Student: The target is a bacterial type II toxin-antitoxin system toxin of the RelE/ParE family: MKIFKNKWFAKFAREKGILDTDLCETVKDAESGLIDADYGGGVIKQRIARPNEGKSGGFRSIVLYRAKEKAFFVYGFPKKDKDNIKTDEIRWFKKMAKSTFALSEEQLEQLITTGNFIPVEPNEND

The starting design is a 63-residue minibinder: MSEEENEPIELVILMDSALYGISKKARGDEDKKEEFIKKFNKIMDNENATVEERKKLIKKILE

Backbone model:
């Protein structure tokens, strides 16, 4: 499983104190079948797993997800700001998923080199 | 390389920068964000337009 974040999510995560290990746990939940919402087209909403919050009220993420292959964190929001992403937002993320999953491995490496996608590094000690 | 071979890269870059540009222009205003996204979805839904034409339209809105 390869995990990435885009520029928007990297900024969001940095501002909110969301760690790469939190994102790895979020994907582990999805791989075990725990998906908060499945909008179709590879677009899922996931609750971000955060040990210090200890509560269900933290942050939500929009992930472009292909099981056992790749996950791309592309958007996020606090639960306090309501859980609604709108129909037009869902349409947008489905378009992002279509284009993102059409990338070859070479094209993906190119976007990593340019900083458009940032690899999420799992904790090797776990 | 033809532009068609690079289309997925160009679309991903376009959509990522559009998402970031909406955040700057809307400045937390959810109504403005929705208006931008509706315009962008219409642009991207036009299959008769080339990627470059769609890119130009989105860039003009985000100026």
């Amino acid at each position: 499983m390869k995990i990435f974040k885009n520029k928007w999510f990297a900024k969001f995560a940095r501002e909110k104190g969301i760690l790469d290990t939190d994102l790895c746990e979020t994907v582990k939940d999805a791989e075990s079948g725990l998906i908060d919402a499945d909008y179709g087209g590879g677009v899922i909403k996931q609750r971000i797993a955060r040990p210090n919050e200890g509560k269900s009220g933290g942050f939500r993420s929009i992930v472009l997800y292909r099981a056992k292959e790749k996950a791309f964190f592309v958007y996020g929001f606090p639960k306090k700001d309501k859980d609604n992403i709108k129909t037009d937002e869902i349409r947008w993320f489905k378009k992002m998923a279509k284009s993102t999953f059409a990338l070859s491995e070479e094209q993906l490496e190119q976007l990593i080199t340019t900083g458009n996608f940032i690899p999420v590094e799992p904790n090797e000690n776990d | 390389m033809s532009e068609e071979e690079n289309e997925p890269i160009e679309l991903v870059i376009l959509m990522d920068s559009a998402l970031y540009g909406i955040s700057k222009k809307a400045r937390g205003d959810e109504d403005k964000k929705e208006e931008f996204i509706k315009k962008f979805n219409k642009i991207m839904d036009n299959e008769n337009a080339t990627v470059e034409e769609r890119k130009k339209l989105i860039k003009k809105i985000l100026e």

Where do they meet?

Tutor: Binder helix 1 lies along a largely hydrophobic surface that includes target Trp8, Tyr75, Trp92, Met96, Leu103 and Leu111. Helix 2 also reaches target Trp92, along with charged neighbours such as Asp88, Glu89 and Lys95. The structures and outcomes here are all computed predictions, unchecked by experiment.

Student: What happens with binder changes Leu11Gly + Leu19Phe + Tyr20Val + Asn41Arg?

Tutor: The design ranks far worse than the start. No reliable complex emerges, so the cause is unclear. Glycine may destabilize helix 1, and arginine may not reproduce Asn41's hydrogen bond to the backbone of target Asp88.

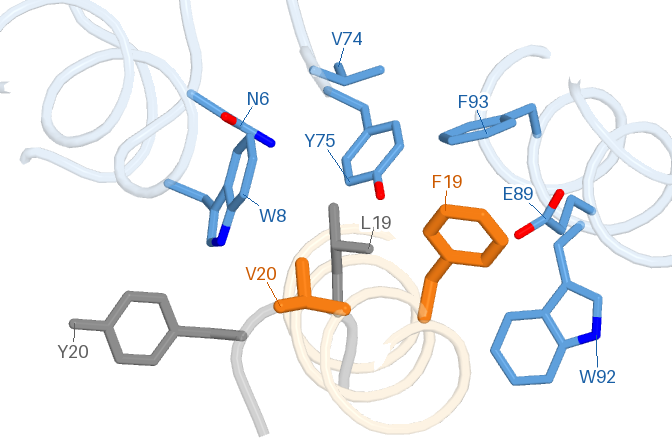
Leu19Phe and Tyr20Val near target Trp8 and Tyr75, with old side chains gray, new ones orange and target residues blue. Dashes in these pictures mark polar contacts in a single prediction; the text goes by what most predictions agree on, which may be fewer bonds.

Student: And Pro8Ala + Ile9Leu + Glu30Gln + Asp45Leu?

Tutor: It scores far below the start, again without a trustworthy placement. Leucine cannot keep Asp45's salt bridge to target Lys95, but no single change can be blamed.

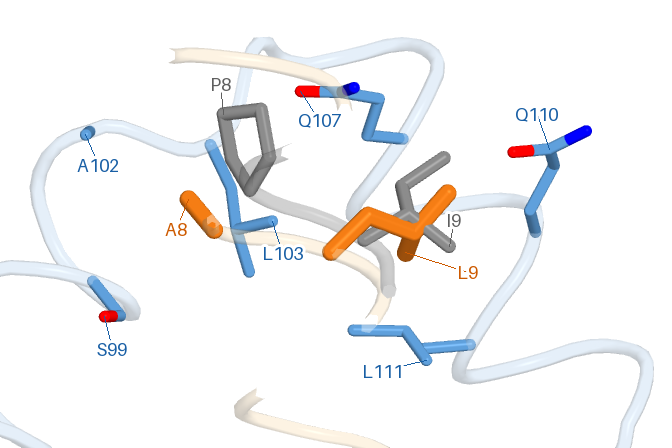
Ile9Leu and Pro8Ala near target Ala102, Gln107 and Gln110.

Student: What about Phe40Met + Asp45Gly?

Tutor: This step ranks about level with the start. Methionine rests on target Trp92 as phenylalanine does, while glycine gives up the salt bridge to target Lys95, suggesting that bridge is dispensable here.

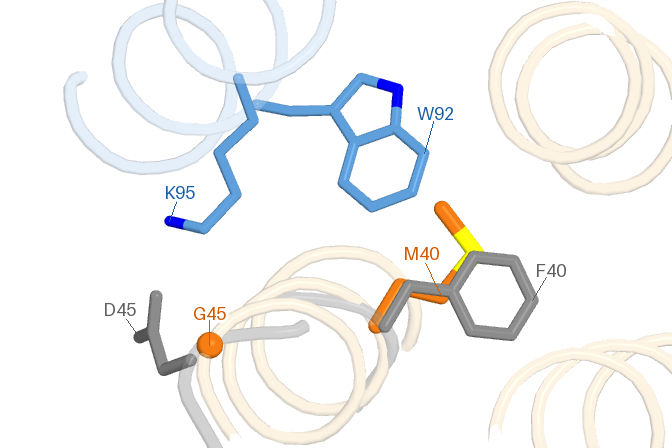
Asp45Gly and Phe40Met beside target Trp92 and Lys95.

Student: How does Glu34Ser + Phe40Met fare?

Tutor: The ranking hardly moves. Serine removes both a salt bridge to target Lys86 and a like charge near target Asp88, effects that may cancel. Binder Asp31 also takes over the bridge.

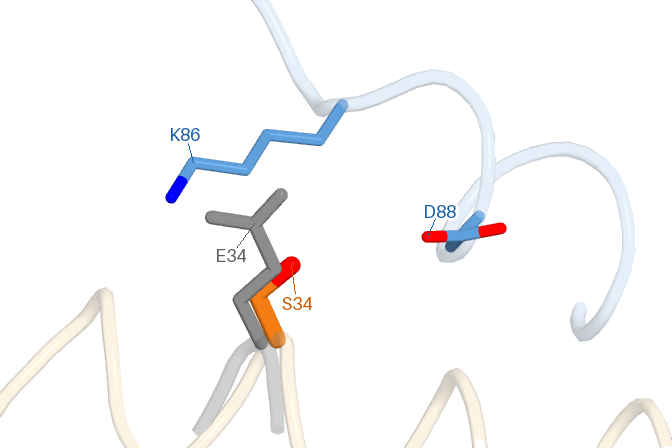
Glu34Ser beside target Lys86 and Asp88.

Student: And Pro8Leu + Lys33Phe?

Tutor: It roughly ties, so the start remains the best design so far. Leucine extends proline's contact with target Ala102 to Ser99 and Leu103. Phenylalanine lies against target Tyr75 and Glu89 but forfeits lysine's hydrogen bond and salt bridge to them, perhaps offsetting that gain.

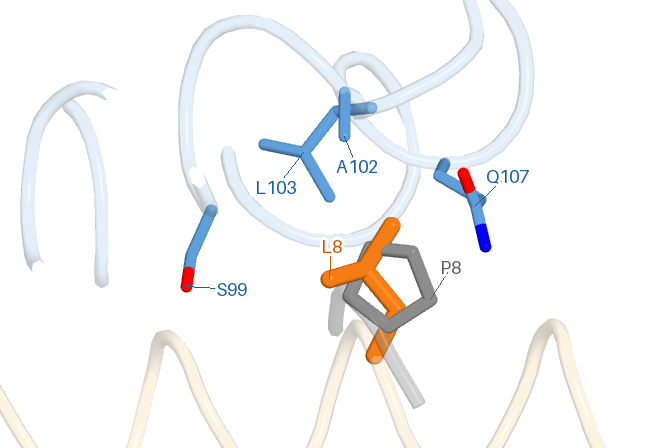
Pro8Leu near target Ser99, Ala102 and Leu103.

Student: What does Leu19Trp + Lys38His do?

Tutor: It ranks better, and both changes carry forward. Leu19, in helix 1, touches target Trp8 and Tyr75; tryptophan also reaches target Glu89, Trp92 and Phe93. Its broad ring probably fills this aromatic patch more completely. Histidine mostly loses lysine's contact with target Asp88, making it the less likely contributor, though neither change is isolated.

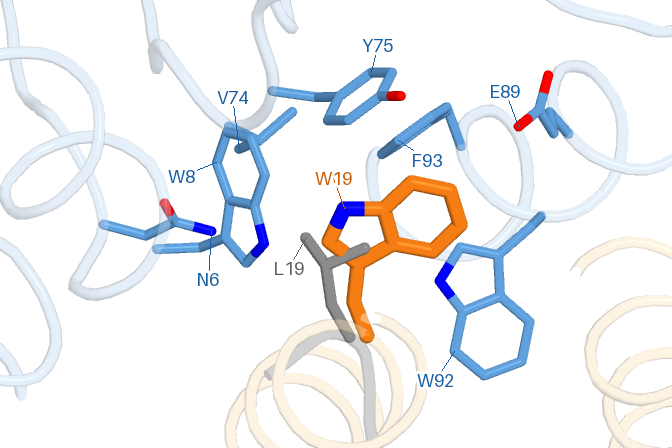
Leu19Trp among target Trp8, Tyr75, Trp92 and Phe93.

Student: What about Asn6Ser + Ala18Ser + Glu30Gly + Ile37Ala?

Tutor: That scores below the best design so far. Ser18 still meets target Trp92, and Ala37 target Asp88 and Glu89, but a more polar group and a smaller one may fit less well. Binder Pro8 also slips away from target Ala102 and Leu103.

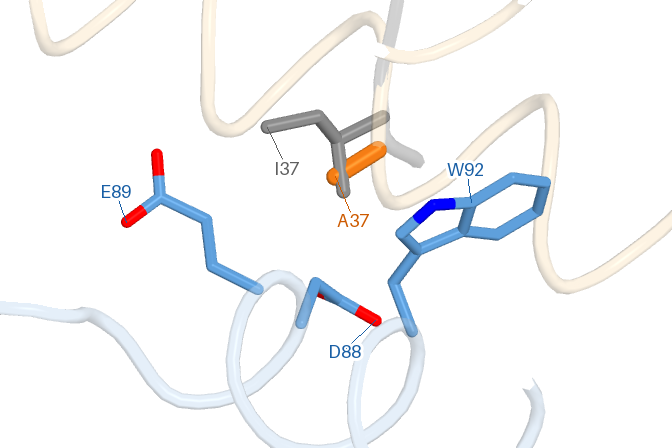
Ile37Ala near target Asp88, Glu89 and Trp92.

Student: And Pro8Val + Val12Phe + Ile37Ala + Phe40Leu?

Tutor: It ranks about the same and is not kept. Phe12 retains valine's contacts with target Leu111 and Phe117 but loses Ser99, Thr100 and Leu103, and Val8 only grazes the surface. A new hydrogen bond from binder Glu34 to the backbone of target Asp88 may partly compensate.

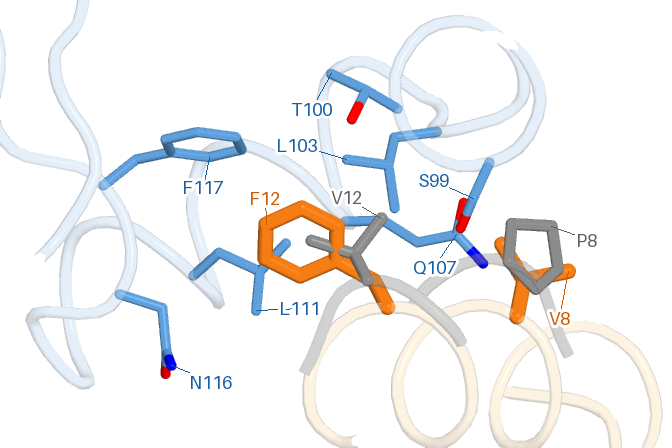
Val12Phe and Pro8Val near target Leu103, Leu111 and Phe117.

Student: How about Ile9Leu + Asp16Asn + Trp19Phe + Glu34Arg?

Tutor: This step ranks worse. The smaller ring at binder position 19 no longer reaches target Trp8 or Glu89, Leu9 loses target Leu103 and Gln110, and Arg34 cannot pair with target Lys86. Any of these could matter. Asn16 preserves the hydrogen bond to target Asn6.

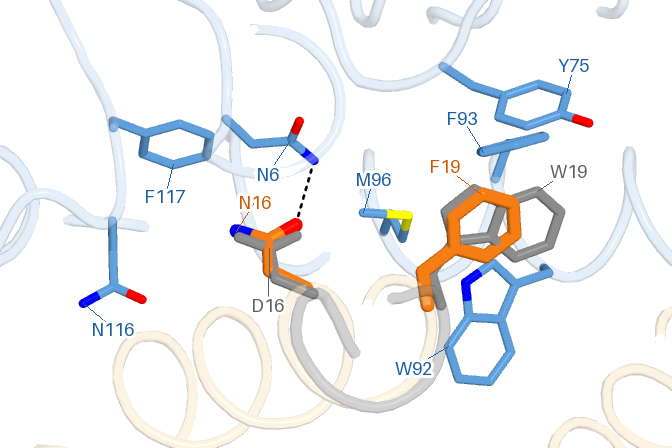
Trp19Phe and Asp16Asn near target Asn6, Tyr75 and Trp92.

Student: What comes of Met15Leu + Asp16Asn + His38Lys + Asn48Thr?

Tutor: It scores above the best design so far and replaces it. Leu15 keeps methionine's contacts with target Trp92, Lys95 and Met96, adding a backbone hydrogen bond to that tryptophan. Binder Asn16 and Trp19 now touch target Met96, which may prefer a neutral neighbour to aspartate. Lys38 regains target Asp88, while Thr48, in a loop, makes no lasting contact. A closer fit of helix 1 is a plausible explanation.

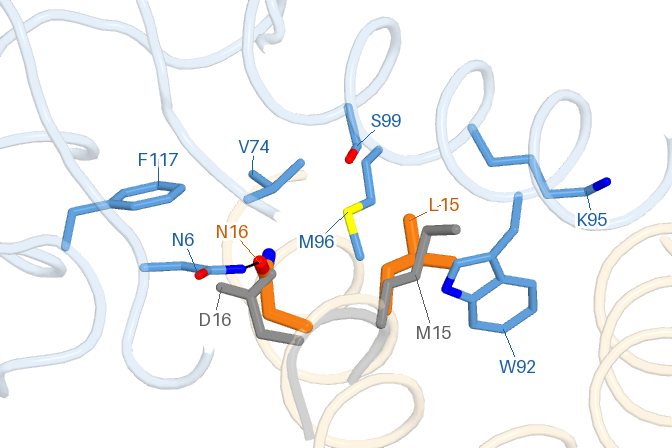
Met15Leu and Asp16Asn near target Asn6, Trp92 and Met96.

Student: And Leu11Lys + Lys38Leu + Phe40His + Met44Ser?

Tutor: The result ranks far worse. Lys11 loses leucine's contact with target Ser99. At target Trp92, Ser44 falls short where methionine reaches, and His40 offers a more polar ring. Poorer hydrophobic cover of that tryptophan may contribute.

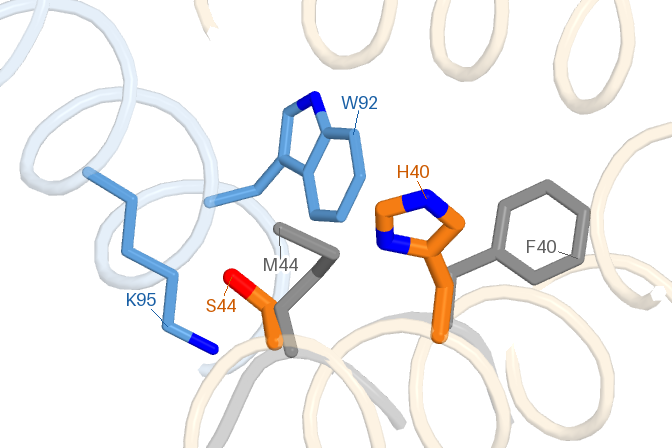
Met44Ser and Phe40His beside target Trp92 and Lys95.

Student: What about Pro8Leu + Ser23Ile + Lys33Phe + Glu34Ser?

Tutor: It ranks better and becomes the best design so far. Proline by now only skims the target, whereas Leu8 settles against target Ser99, Ala102 and Leu103. Ile23 trades serine's hydrogen bond to target Trp8 for contact with Tyr75, and binder Tyr20 gains a hydrogen bond to the backbone of target Val74. These gains apparently outweigh the salt bridges lost at binder positions 33 and 34. All but Ser23Ile appear in earlier ties, but on a different background, so it cannot take sole credit.

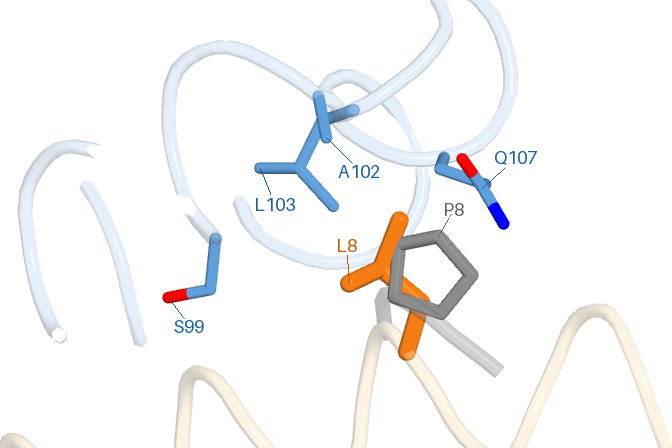
Pro8Leu beside target Ser99, Ala102, Leu103 and Gln107.

Student: How does Ile13Asn + Tyr20Phe compare?

Tutor: It scores below that design. Asparagine largely loses isoleucine's contacts with target Leu111 and Asn116. Phenylalanine, lacking the hydroxyl, loses the bond to target Val74 and the contact with Tyr75. Either change could be responsible.

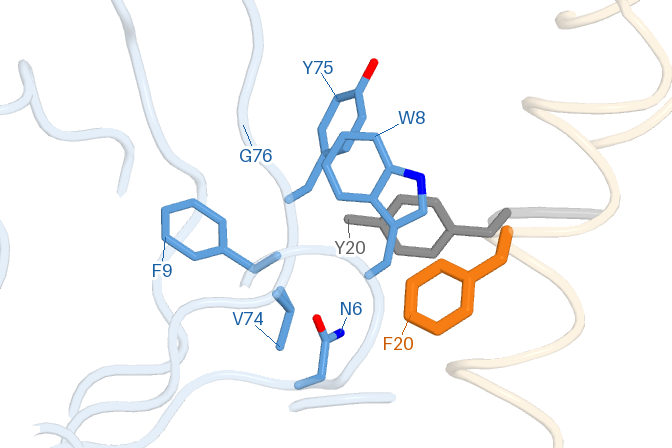
Tyr20Phe near target Trp8, Val74 and Tyr75.

Student: And Tyr20Ala + Glu30Asp?

Tutor: The ranking is essentially unchanged, and neither is kept. Alanine also loses the bond to target Val74, while binder Ile23 picks up target Trp8 and Asp30 merely brushes target Lys86. That bond therefore seems optional, which shifts suspicion in the previous step toward Ile13Asn.

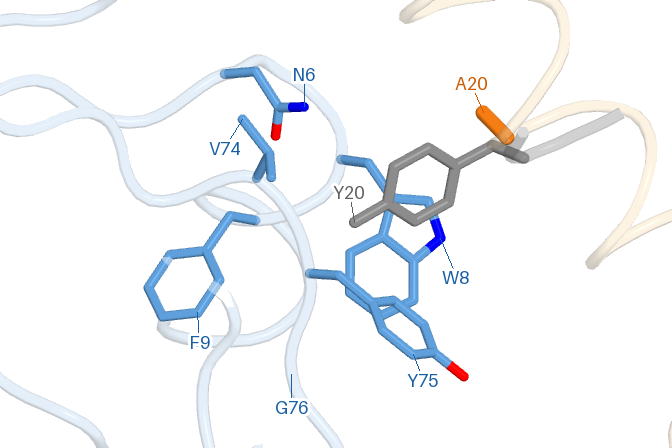
Tyr20Ala near target Trp8, Val74 and Tyr75.

Student: What happens with Trp19His + Ile23Phe + Asn41Trp + Asp45Gln?

Tutor: It ranks far worse, with no dependable complex to inspect. Histidine may underfill Trp19's aromatic patch, and the helix 2 changes may disrupt polar links to target Asp88, Arg91 and Lys95.

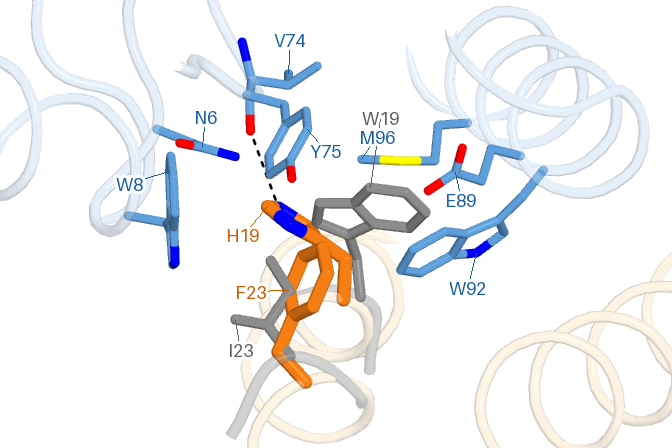
Trp19His and Ile23Phe near target Trp8, Tyr75 and Trp92.

Student: And Glu5Lys + Leu8Ile + Leu11Arg + Asn16Gly?

Tutor: This scores far below the best design so far. Lys5 loses the backbone hydrogen bond to target Gln107, Ile8 retains only target Leu103, and Gly16 loses the bond to target Asn6. Helix 1 seems to loosen despite Arg11's new hydrogen bond to target Ser99.

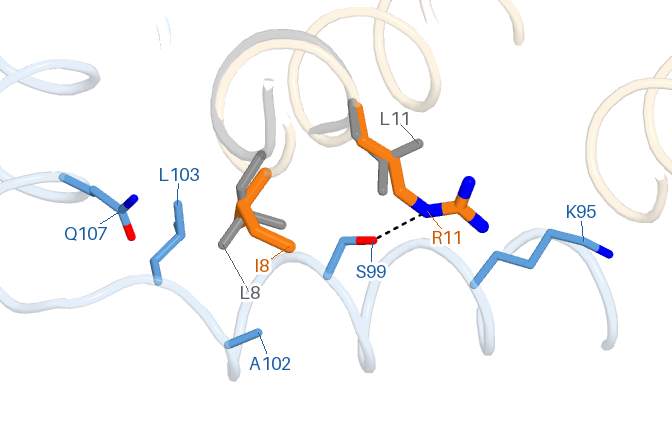
Leu8Ile and Leu11Arg near target Ser99, Ala102 and Leu103.

Student: What about Leu8Tyr + Leu15Tyr?

Tutor: The pair ranks far worse. Tyr8 keeps only target Ala102. Tyr15 adds target Ser99, but binder Leu11 loses that residue and binder Trp19 loses target Met96. The larger rings may push their neighbours out of place.

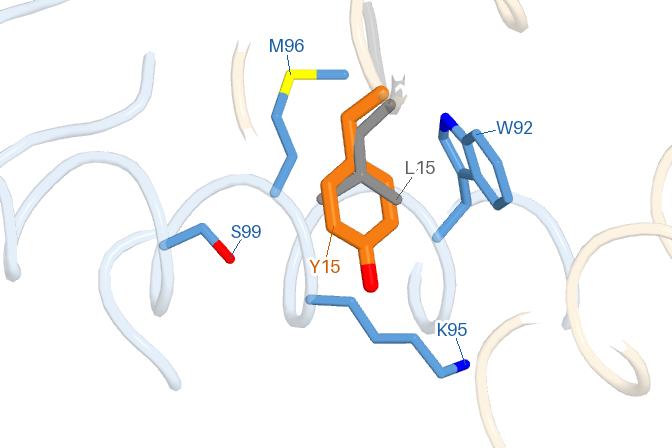
Leu15Tyr among target Trp92, Lys95, Met96 and Ser99.

Student: How does Val12Thr + Leu15Trp + Ser17Trp + Trp19Met fare?

Tutor: It scores far below the best design so far. Thr12 hydrogen-bonds to target Ser99 but loses Leu103, Trp15 adds bulk without new partners, and Trp17 leaves target Trp8. Met19 misses target Glu89 and Met96. Together these suggest a poorer fit along helix 1.

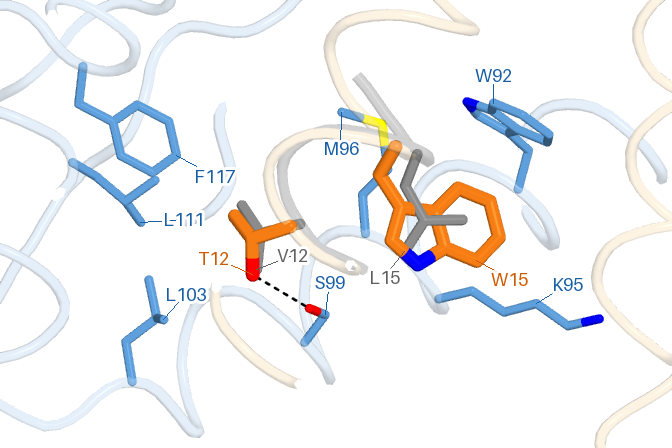
Val12Thr and Leu15Trp near target Trp92, Met96, Ser99 and Leu103.

Student: And Ile9Leu + Asn16Arg + Phe33Gly + Ile37Thr?

Tutor: That ranks far worse, and the binder's placement is too uncertain to show why. Arginine may be too long for Asn16's spot beside target Asn6 and Met96, and glycine may weaken helix 2.

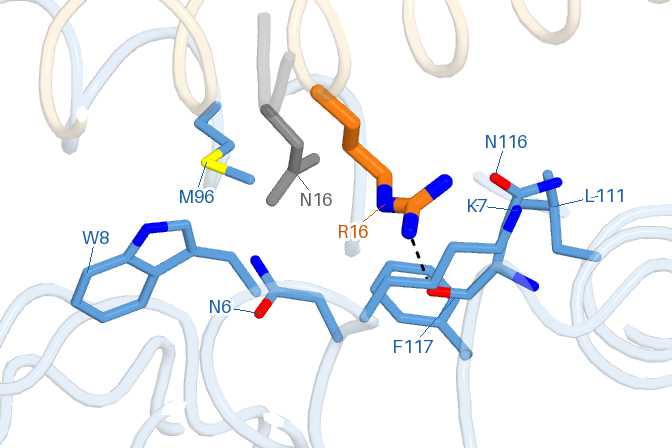
Asn16Arg near target Asn6, Trp8 and Met96.

Student: Which design is best overall?

Tutor: The one carrying Pro8Leu + Met15Leu + Asp16Asn + Leu19Trp + Ser23Ile + Lys33Phe + Glu34Ser + Asn48Thr, with binder Lys38 restored. It ranks far better than the start, and its interface is confidently predicted: MSEEENELIELVILLNSAWYGIIKKARGDEDKFSEFIKKFNKIMDNETATVEERKKLIKKILE

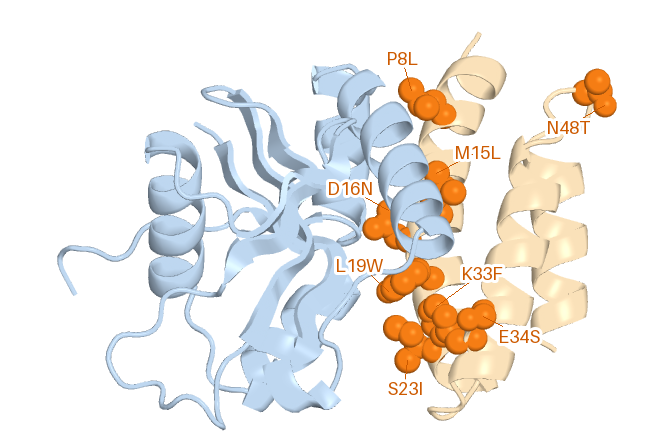
The final complex, with the target pale blue, the binder pale orange and side chains that differ from the start as orange spheres.

Student: So what does this target want from a binder?

Tutor: The predictions favor a closely fitting, mostly hydrophobic face on helix 1, though grouped changes make each preference an inference. They favor tryptophan at binder position 19 against target Tyr75, Trp92 and Phe93, with leucine at 15 beside target Met96 and asparagine at 16 bonding to target Asn6. Binder Leu8, Ile9, Leu11, Val12 and Ile13 cover the surface around target Ser99, Leu103 and Leu111, while binder Ile23 meets target Tyr75.

On helix 2, they favor nonpolar side chains at 37, 40 and 44 around target Trp92, plus Asn41's hydrogen bonds. Individual salt bridges and binder Tyr20's ring seem more negotiable. The changes to avoid, judging by the combinations that rank worse, are shrinking binder Trp19, large aromatics at 15, glycine or arginine at 16, glycine or positive charge at 11, leucine at 9, bulky residues at 41, and polar replacements at 13, 40 or 44.